Biochemist: The target is OmpR, a DNA-binding dual transcriptional regulator from Pseudomonadota.

Its sequence is: MQENYKILVVDDDMRLRALLERYLTEQGFQVRSVANAEQMDRLLTRESFHLMVLDLMLPGEDGLSICRRLRSQSNPMPIIMVTAKGEEVDRIVGLEIGADDYIPKPFNPRELLARIRAVLRRQANELPGAPSQEEAVIAFW

The starting minibinder is: GLSPEEAEEAAFDAALNAAWKKFQKIYFAYERGGISDDDFEERLEELAEEFAELFEDFEDYEDEVNNFVETIKVYLSDDHAEFFNEAVRRQ

Computed backbone of the complex, before any changes:
């Protein structure tokens, strides 16, 4: 049984946005994508999302600035940061300011899907009555 | 203990992951300037042969293999993406 989760993709690469919209839609998600922070802000005034896939290297306001700003506004929406390889400092800063996970480019579609599902599952586990993280860790032995 | 279906899926997953890892290796080698355009194209052609084998060996997984081919093309220049696409089809 698949949840009807809504995903927002923020990435200035049109081909990657199209690929992710198609792939994630095939996996049962509702998907919207935008090219930059301005478009993202306009969309967020009208719609809410269960998770954002956010490219670090955006023209204008970059992904770290976006993530910091959303968290300063107490927006708890899970964020997976998309990075170029070799940006370990930005990964550490992203996690410290509230990003939920990272995925470096080039990534395959299955890896992104797995990370999306893990983040959404982790959020559900933080609700009253959810199985503990310890139980999940033990199960993979 | 795997069923025949589970064993085929595991074999497909392993082959697909191996092909993806080969792409990652040649992608980073090219991005770092460690191989020439000619060498990169040769390695893309070899990779295309592997994807063609996935299509042939795992006919029930055509959509998944297509998704990976399209993903690789996103990370390539337009010229290299067309080259790779044609190399896969040529098989």
């Amino acid at each position: 049984m698949q949840e009807n989760y809504k995903i927002l993709v923020v990435d200035d690469d049109m081909r990657l946005r199209a690929l992710l919209e198609r792939y994630l839609t095939e996996q049962g998600f509702q998907v919207r994508s935008v090219a930059n922070a301005e478009q993202m802000d306009r969309l967020l005034t009208r719609e809410s999302f269960h998770l954002m896939v956010l490219d670090l290297m955006l023209p204008g306001e970059d992904g770290l600035s976006i993530c910091r700003r959303l968290r300063s506004q107490s927006n708890p929406m899970p964020i997976i940061m998309v990075t170029a390889k070799g940006e370990e400092v930005d990964r550490i800063v992203g996690l410290e300011i509230g990003a939920d996970d990272y995925i470096p480019k080039p990534f395959n579609p299955r890896e992104l899907l797995a990370r999306i599902r893990a983040v959404l599952r982790r959020q559900a586990n933080e609700l009253p009555g959810a199985p503990s993280q310890e139980e999940a860790v033990i199960a993979f032995w | 203990g795997l069923s025949p279906e589970e064993a085929e899926e595991a074999a497909f997953d392993a082959a697909l992951n191996a092909a993806w890892k080969k792409f990652q290796k040649i992608y980073f080698a090219y991005e770092r300037g460690g191989i020439s355009d000619d060498d990169f194209e040769e390695r893309l052609e070899e990779l295309a042969e592997e994807f063609a084998e996935l299509f042939e060996d795992f006919e029930d997984y055509e959509d998944e293999v297509n998704n990976f081919v399209e993903t690789i093309k996103v990370y390539l220049s337009d010229d290299h993406a067309e080259f790779f696409n044609e190399a896969v089809r040529r098989q």

Structural biologist: All structures and binding effects here are computed estimates, untested by experiment.

Biochemist: Could tryptophan in place of binder Lys73 boost affinity?

Structural biologist: No, it's predicted to reduce binding. Lys73 only grazes target Arg15, whereas the tryptophan's backbone hydrogen-bonds to it. Other contacts form too, but binder Glu64 loses its salt bridge to target Arg110, and packing against target Tyr23 and Pro109 loosens. Those losses may outweigh the gains, and the starting design remains the current lead.

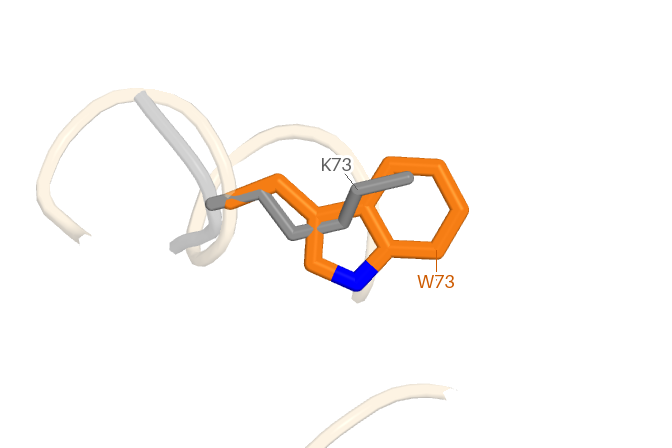
Tryptophan in place of binder Lys73, with the old side chain gray and the new orange; target residues, otherwise blue, are too distant to appear. Throughout, dashed lines are the polar contacts of just the one model drawn; a bond that most other predictions lack is treated as absent in the text.

Biochemist: Is arginine in place of binder Leu76 a neutral swap?

Structural biologist: No, it's predicted to be very detrimental. This loop leucine brushes target Arg15, while arginine finds no stable contact, and binder Glu64 and Phe68 lose interactions. Repulsion from target Arg15 might contribute.

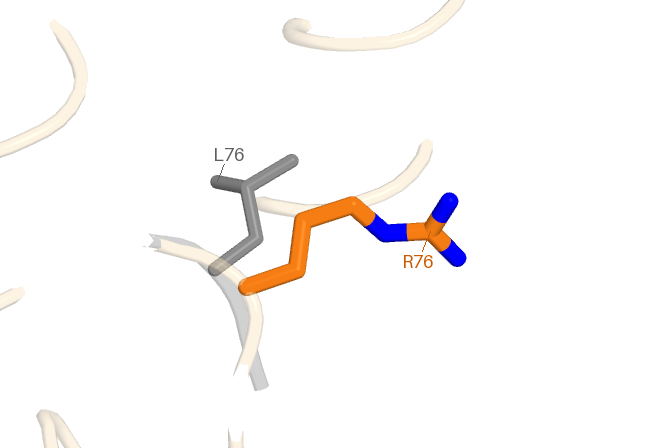
Arginine in place of binder Leu76, with no target residue near enough to show.

Biochemist: How's binding affected by leucine in place of binder Tyr75, with glutamine in place of Leu76?

Structural biologist: Very negatively, in the prediction. Tyr75, on helix 3, rests against target Lys105 and Pro106 and hydrogen-bonds to the backbone of Phe107. Leucine has neither ring nor hydroxyl, but this candidate can't be placed reliably on the target, so its contacts can't explain the result.

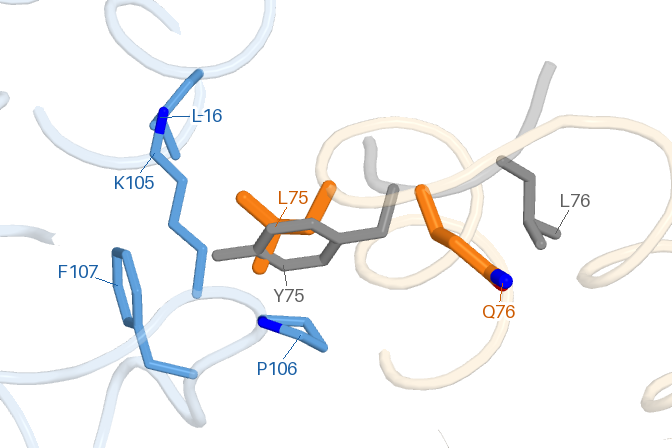
Leucine and glutamine in place of binder Tyr75 and Leu76, with target Leu16, Lys105, Pro106 and Phe107.

Biochemist: Could leucine in place of binder Asn67 strengthen binding?

Structural biologist: Yes, it's expected to. Asn67, on helix 3, hydrogen-bonds to target Arg22 and lies against Tyr23. Leucine gives up that bond but spans target Tyr23 and Pro109, while binder Phe68 leaves the proline. A nonpolar side chain probably suits those rings better. This candidate becomes the current lead.

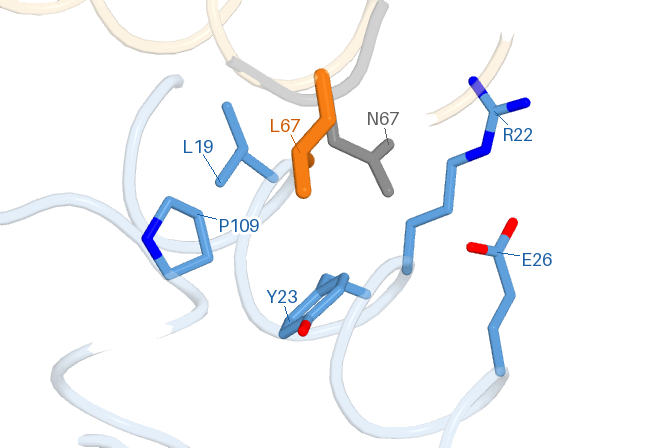
Leucine in place of binder Asn67, with target Leu19, Arg22, Tyr23 and Pro109.

Biochemist: Is it neutral to put glycine in place of binder Asp13 and methionine in place of Phe68?

Structural biologist: Yes, neutral as modeled. Glycine removes a salt bridge to target Arg110, and methionine only skims target Asn108, where phenylalanine presses on both. Those contacts seem dispensable here, but the current lead stays.

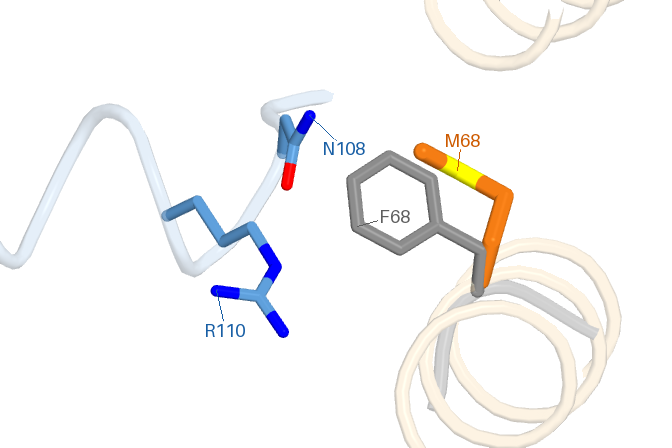
Methionine in place of binder Phe68, with target Asn108 and Arg110.

Biochemist: How's binding affected by serine in place of binder Trp20, plus isoleucine in place of Leu67?

Structural biologist: It's predicted to fall sharply. Trp20, on helix 1, covers target Pro106, Phe107 and Asn108, whereas serine hardly reaches Asn108. Binder Tyr75 and Leu76 also lose hydrogen bonds. Isoleucine keeps leucine's partners, so the missing ring is the likelier cause, though the swaps aren't separated.

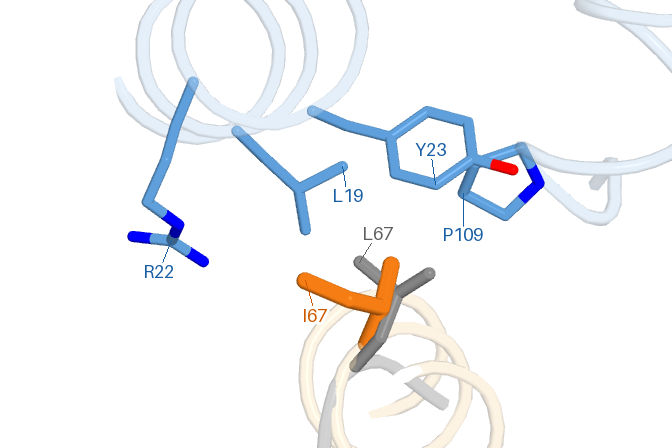
Isoleucine in place of binder Leu67, with target Leu19, Arg22, Tyr23 and Pro109.

Biochemist: Could phenylalanine in place of binder Trp20, with histidine in place of Phe28, boost affinity?

Structural biologist: No, predicted binding stays level. The smaller ring at 20 still covers target Pro106 through Asn108. Histidine largely gives up Phe28's packing against target Lys85 and Pro106, while binder Asn17 gains a hydrogen bond to target Asn108. The current lead is unchanged.

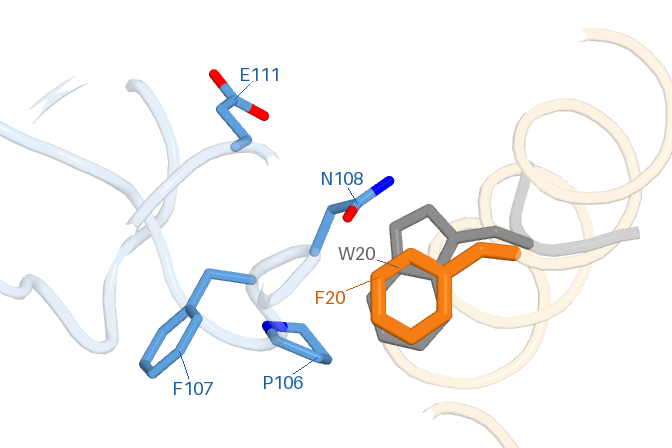
Phenylalanine in place of binder Trp20, with target Pro106, Phe107 and Asn108.

Biochemist: Is isoleucine in place of binder Phe28, with aspartate in place of Tyr75, a neutral change?

Structural biologist: No, it's expected to be detrimental. Isoleucine loses touch with target Lys85 and Pro106. Aspartate still meets target Pro106, but loses tyrosine's contact with Lys105 and its bond to the Phe107 backbone. A short, charged side chain may fit poorly there, although either swap could be responsible.

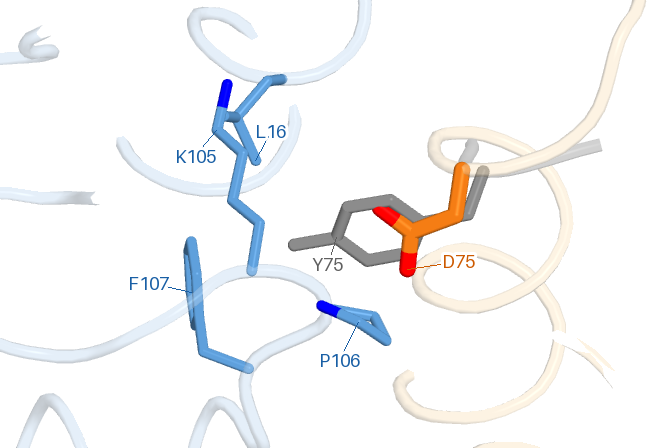
Aspartate in place of binder Tyr75, with target Leu16, Lys105, Pro106 and Phe107.

Biochemist: How does binding respond to tryptophan in place of binder Phe12 and glutamine in place of Asp13?

Structural biologist: Negatively, by prediction. Either ring at 12 only grazes target Arg110, and neutral glutamine forfeits the salt bridge to it. The glycine candidate tolerates losing that bridge, so the contacts don't fully explain this drop.

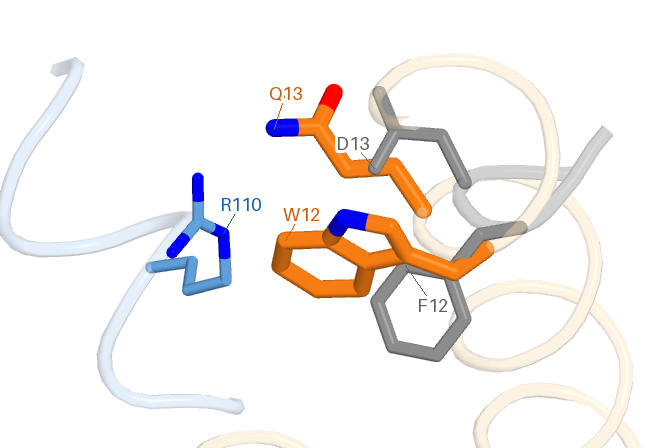
Tryptophan and glutamine in place of binder Phe12 and Asp13, with target Arg110.

Biochemist: Could arginine in place of binder Trp20 improve binding?

Structural biologist: No, it's predicted to reduce binding greatly. Arginine makes only glancing contact with target Pro106 through Asn108, and binder Gln24, Tyr27 and Phe28 lose contacts too. A new salt bridge from binder Glu9 to target Arg110 doesn't compensate. This suggests that a ring at 20 seats helix 1 against the target loop.

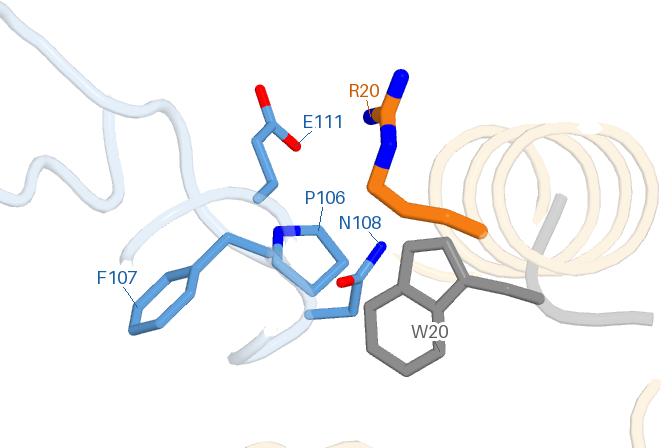
Arginine in place of binder Trp20, with target Pro106, Phe107, Asn108 and Glu111.

Biochemist: Is proline in place of binder Tyr27, with asparagine in place of Glu70, neutral for binding?

Structural biologist: No, it's modeled as detrimental. Tyrosine's packing against target Pro106 disappears, as does binder Gln24's hydrogen bond, while position 70 stays marginal to target Leu19. Proline lacks a backbone amide hydrogen and may distort helix 1, though its effect isn't isolated.

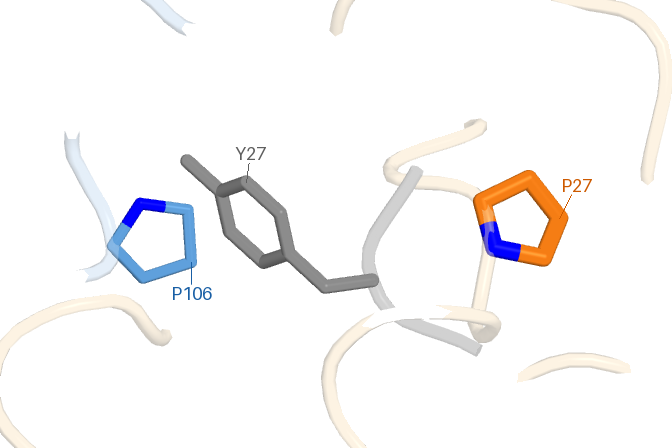
Proline in place of binder Tyr27, with target Pro106.

Biochemist: How's binding affected by tryptophan in place of binder Phe28?

Structural biologist: It isn't, really, in the prediction. Tryptophan keeps the contacts with target Lys85 and Pro106 and extends to Ala84. The extra surface apparently adds little, so the current lead keeps phenylalanine.

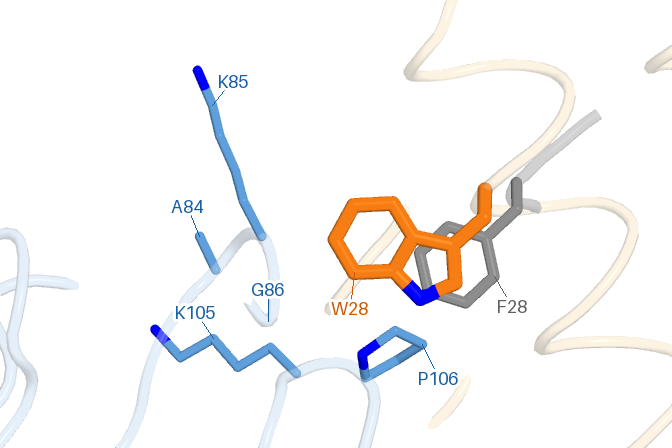
Tryptophan in place of binder Phe28, with target Ala84, Lys85 and Pro106.

Biochemist: Could histidine in place of binder Thr71 raise affinity?

Structural biologist: No, it's expected to lower it. Threonine sits against target Pro109, and histidine adds packing and a backbone hydrogen bond at target Phe107. However, binder Leu76 loses its backbone hydrogen bond to target Arg15, and binder Asp78 its salt bridge to that arginine. The bulkier side chain may nudge that region away.

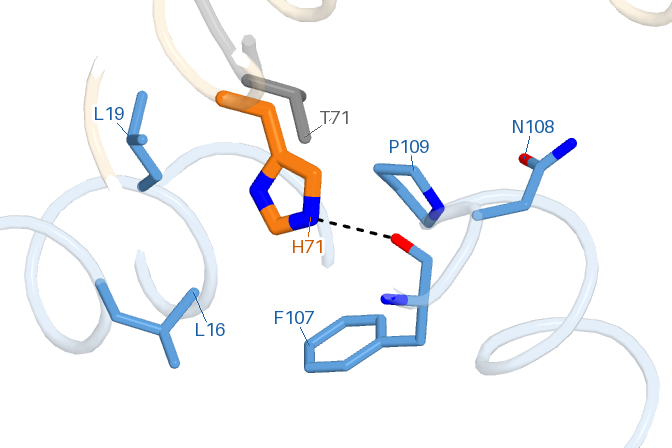
Histidine in place of binder Thr71, with target Leu19, Phe107 and Pro109.

Biochemist: Is valine in place of binder Gln24 a neutral swap?

Structural biologist: Yes, it's predicted to be neutral. Glutamine hydrogen-bonds to the backbone of target Pro106, which valine merely brushes. The bond may be worth little more than one to water. The swap isn't kept.

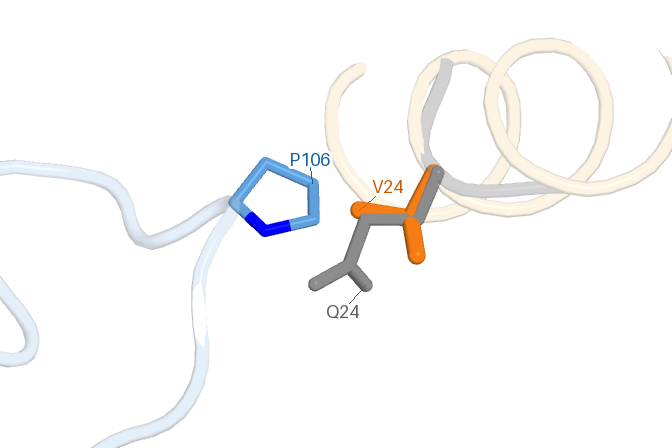
Valine in place of binder Gln24, with target Pro106.

Biochemist: What happens to binding with tyrosine in place of binder Phe12?

Structural biologist: It's expected to weaken. Phenylalanine has faint contact with target Arg110, and tyrosine has no lasting contact at all. So small a difference doesn't explain the outcome.

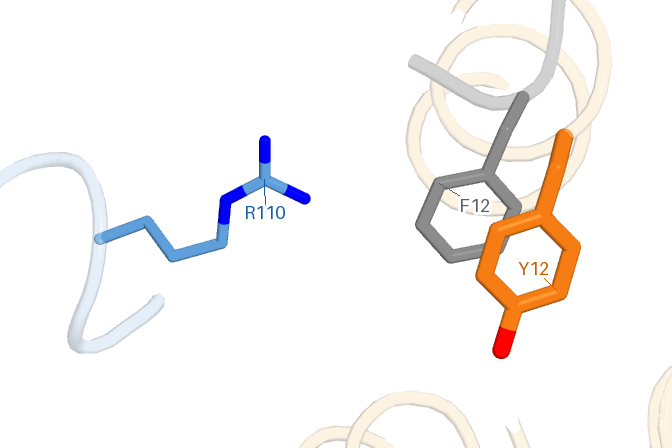
Tyrosine in place of binder Phe12, with target Arg110.

Biochemist: Could leucine in place of binder Thr71, with glutamate in place of Leu76, boost binding?

Structural biologist: No, predicted binding drops sharply. Leucine at 71 keeps target Pro109 and adds Leu19, but position 76 loses its backbone bond to target Arg15, and binder Phe68 leaves target Asn108 and Arg110. Neither swap is isolated. Still, every candidate replacing Leu76 fares far worse, whatever the charge, so that leucine may hold the binder's loop in shape.

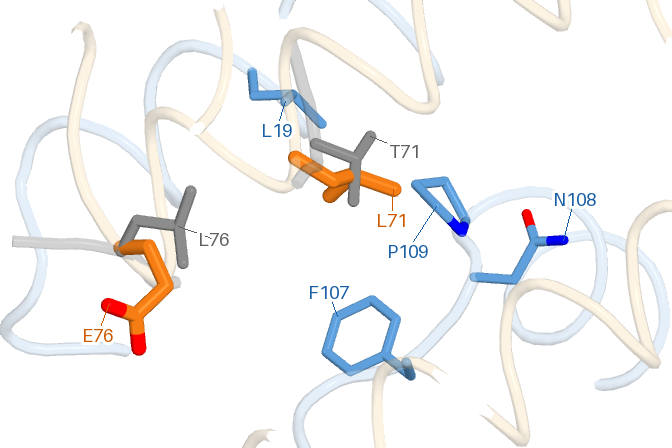
Leucine and glutamate in place of binder Thr71 and Leu76, with target Leu19, Phe107, Asn108 and Pro109.

Biochemist: Is arginine in place of binder Glu64 neutral as far as binding goes?

Structural biologist: No, it's computed to be detrimental. This helix 3 glutamate lies against target Arg110 and forms a salt bridge with it. Arginine puts like charges close together, presumably turning attraction into repulsion.

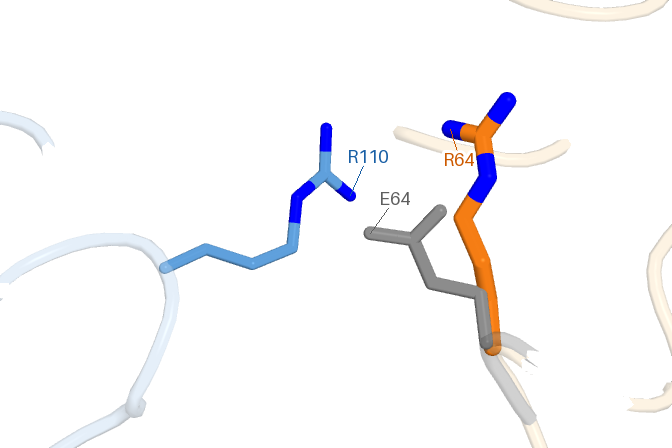
Arginine in place of binder Glu64, with target Arg110.

Biochemist: How's binding affected by phenylalanine in place of binder Trp20, with isoleucine in place of Phe68?

Structural biologist: Positively, according to the prediction. Phe20 preserves the packing across target Pro106 through Asn108. Ile68 only skims target Asn108, Pro109 and Arg110, whereas Phe68 presses on Asn108 and Arg110. The contacts don't explain the gain, though smaller side chains might let the helices settle better. Neither swap earns the credit alone, and both enter the current lead.

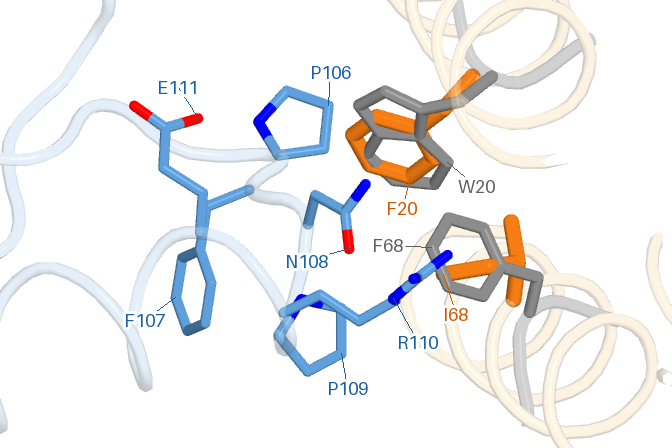
Phenylalanine and isoleucine in place of binder Trp20 and Phe68, with target Pro106 through Glu111.

Biochemist: Could asparagine in place of binder Phe28 increase affinity?

Structural biologist: No, binding is expected to stay level. Asparagine loses target Lys85 and scarcely meets Pro106, while binder Ile68 settles against target Pro109. A ring at 28 seems optional, but the current lead stands.

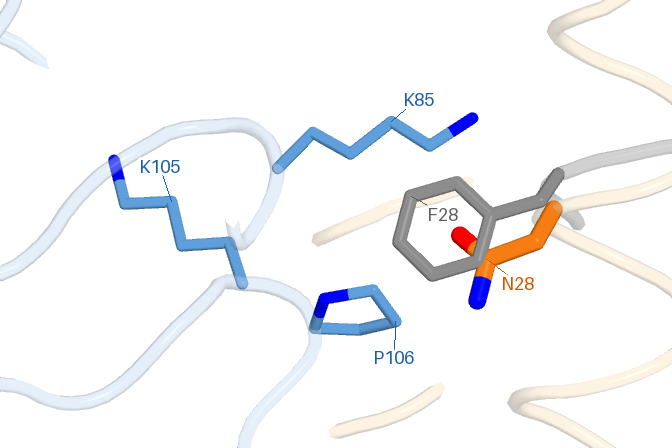
Asparagine in place of binder Phe28, with target Lys85, Lys105 and Pro106.

Biochemist: Which candidate is best overall?

Structural biologist: The one with phenylalanine in place of Trp20, leucine in place of Asn67 and isoleucine in place of Phe68. It's predicted to bind far better than the starting design, with a confidently modeled interface.

Its sequence is: GLSPEEAEEAAFDAALNAAFKKFQKIYFAYERGGISDDDFEERLEELAEEFAELFEDFEDYEDEVNLIVETIKVYLSDDHAEFFNEAVRRQ

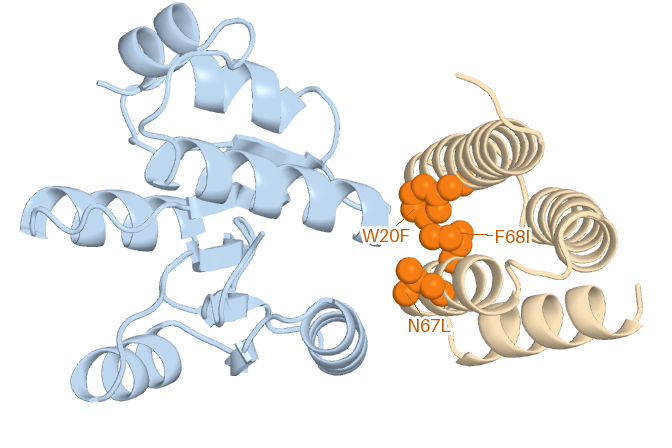
The final complex, with the target pale blue, the binder pale orange and the side chains that differ from the start as orange spheres.

Biochemist: So what does this target want from a binder?

Structural biologist: The predictions favor aromatic and nonpolar cover over target Pro106 through Pro109. On binder helix 1, that means a ring at 20, where phenylalanine suffices, with Phe23 and Tyr27 alongside. On helix 3, they favor leucine at 67 against target Tyr23 and Pro109, a compact threonine at 71, tyrosine at 75, and isoleucine at 68 when paired with Phe20.

Around that patch, binder Val74, Leu76 and Asp78 engage target Arg15 through packing, a backbone hydrogen bond and a salt bridge, respectively. Binder Asp13 and Leu16 meet target Arg110, although the Asp13 bridge appears dispensable. Binder positions 24 and 28 also tolerate change.

The predictions disfavor candidates that remove the binder's ring at 20 or 75, make 76 polar or charged, or enlarge 71, along with those carrying proline at 27, arginine at 64 or a larger ring at 12. Added contacts alone don't ensure stronger predicted binding, especially when existing ones are disturbed.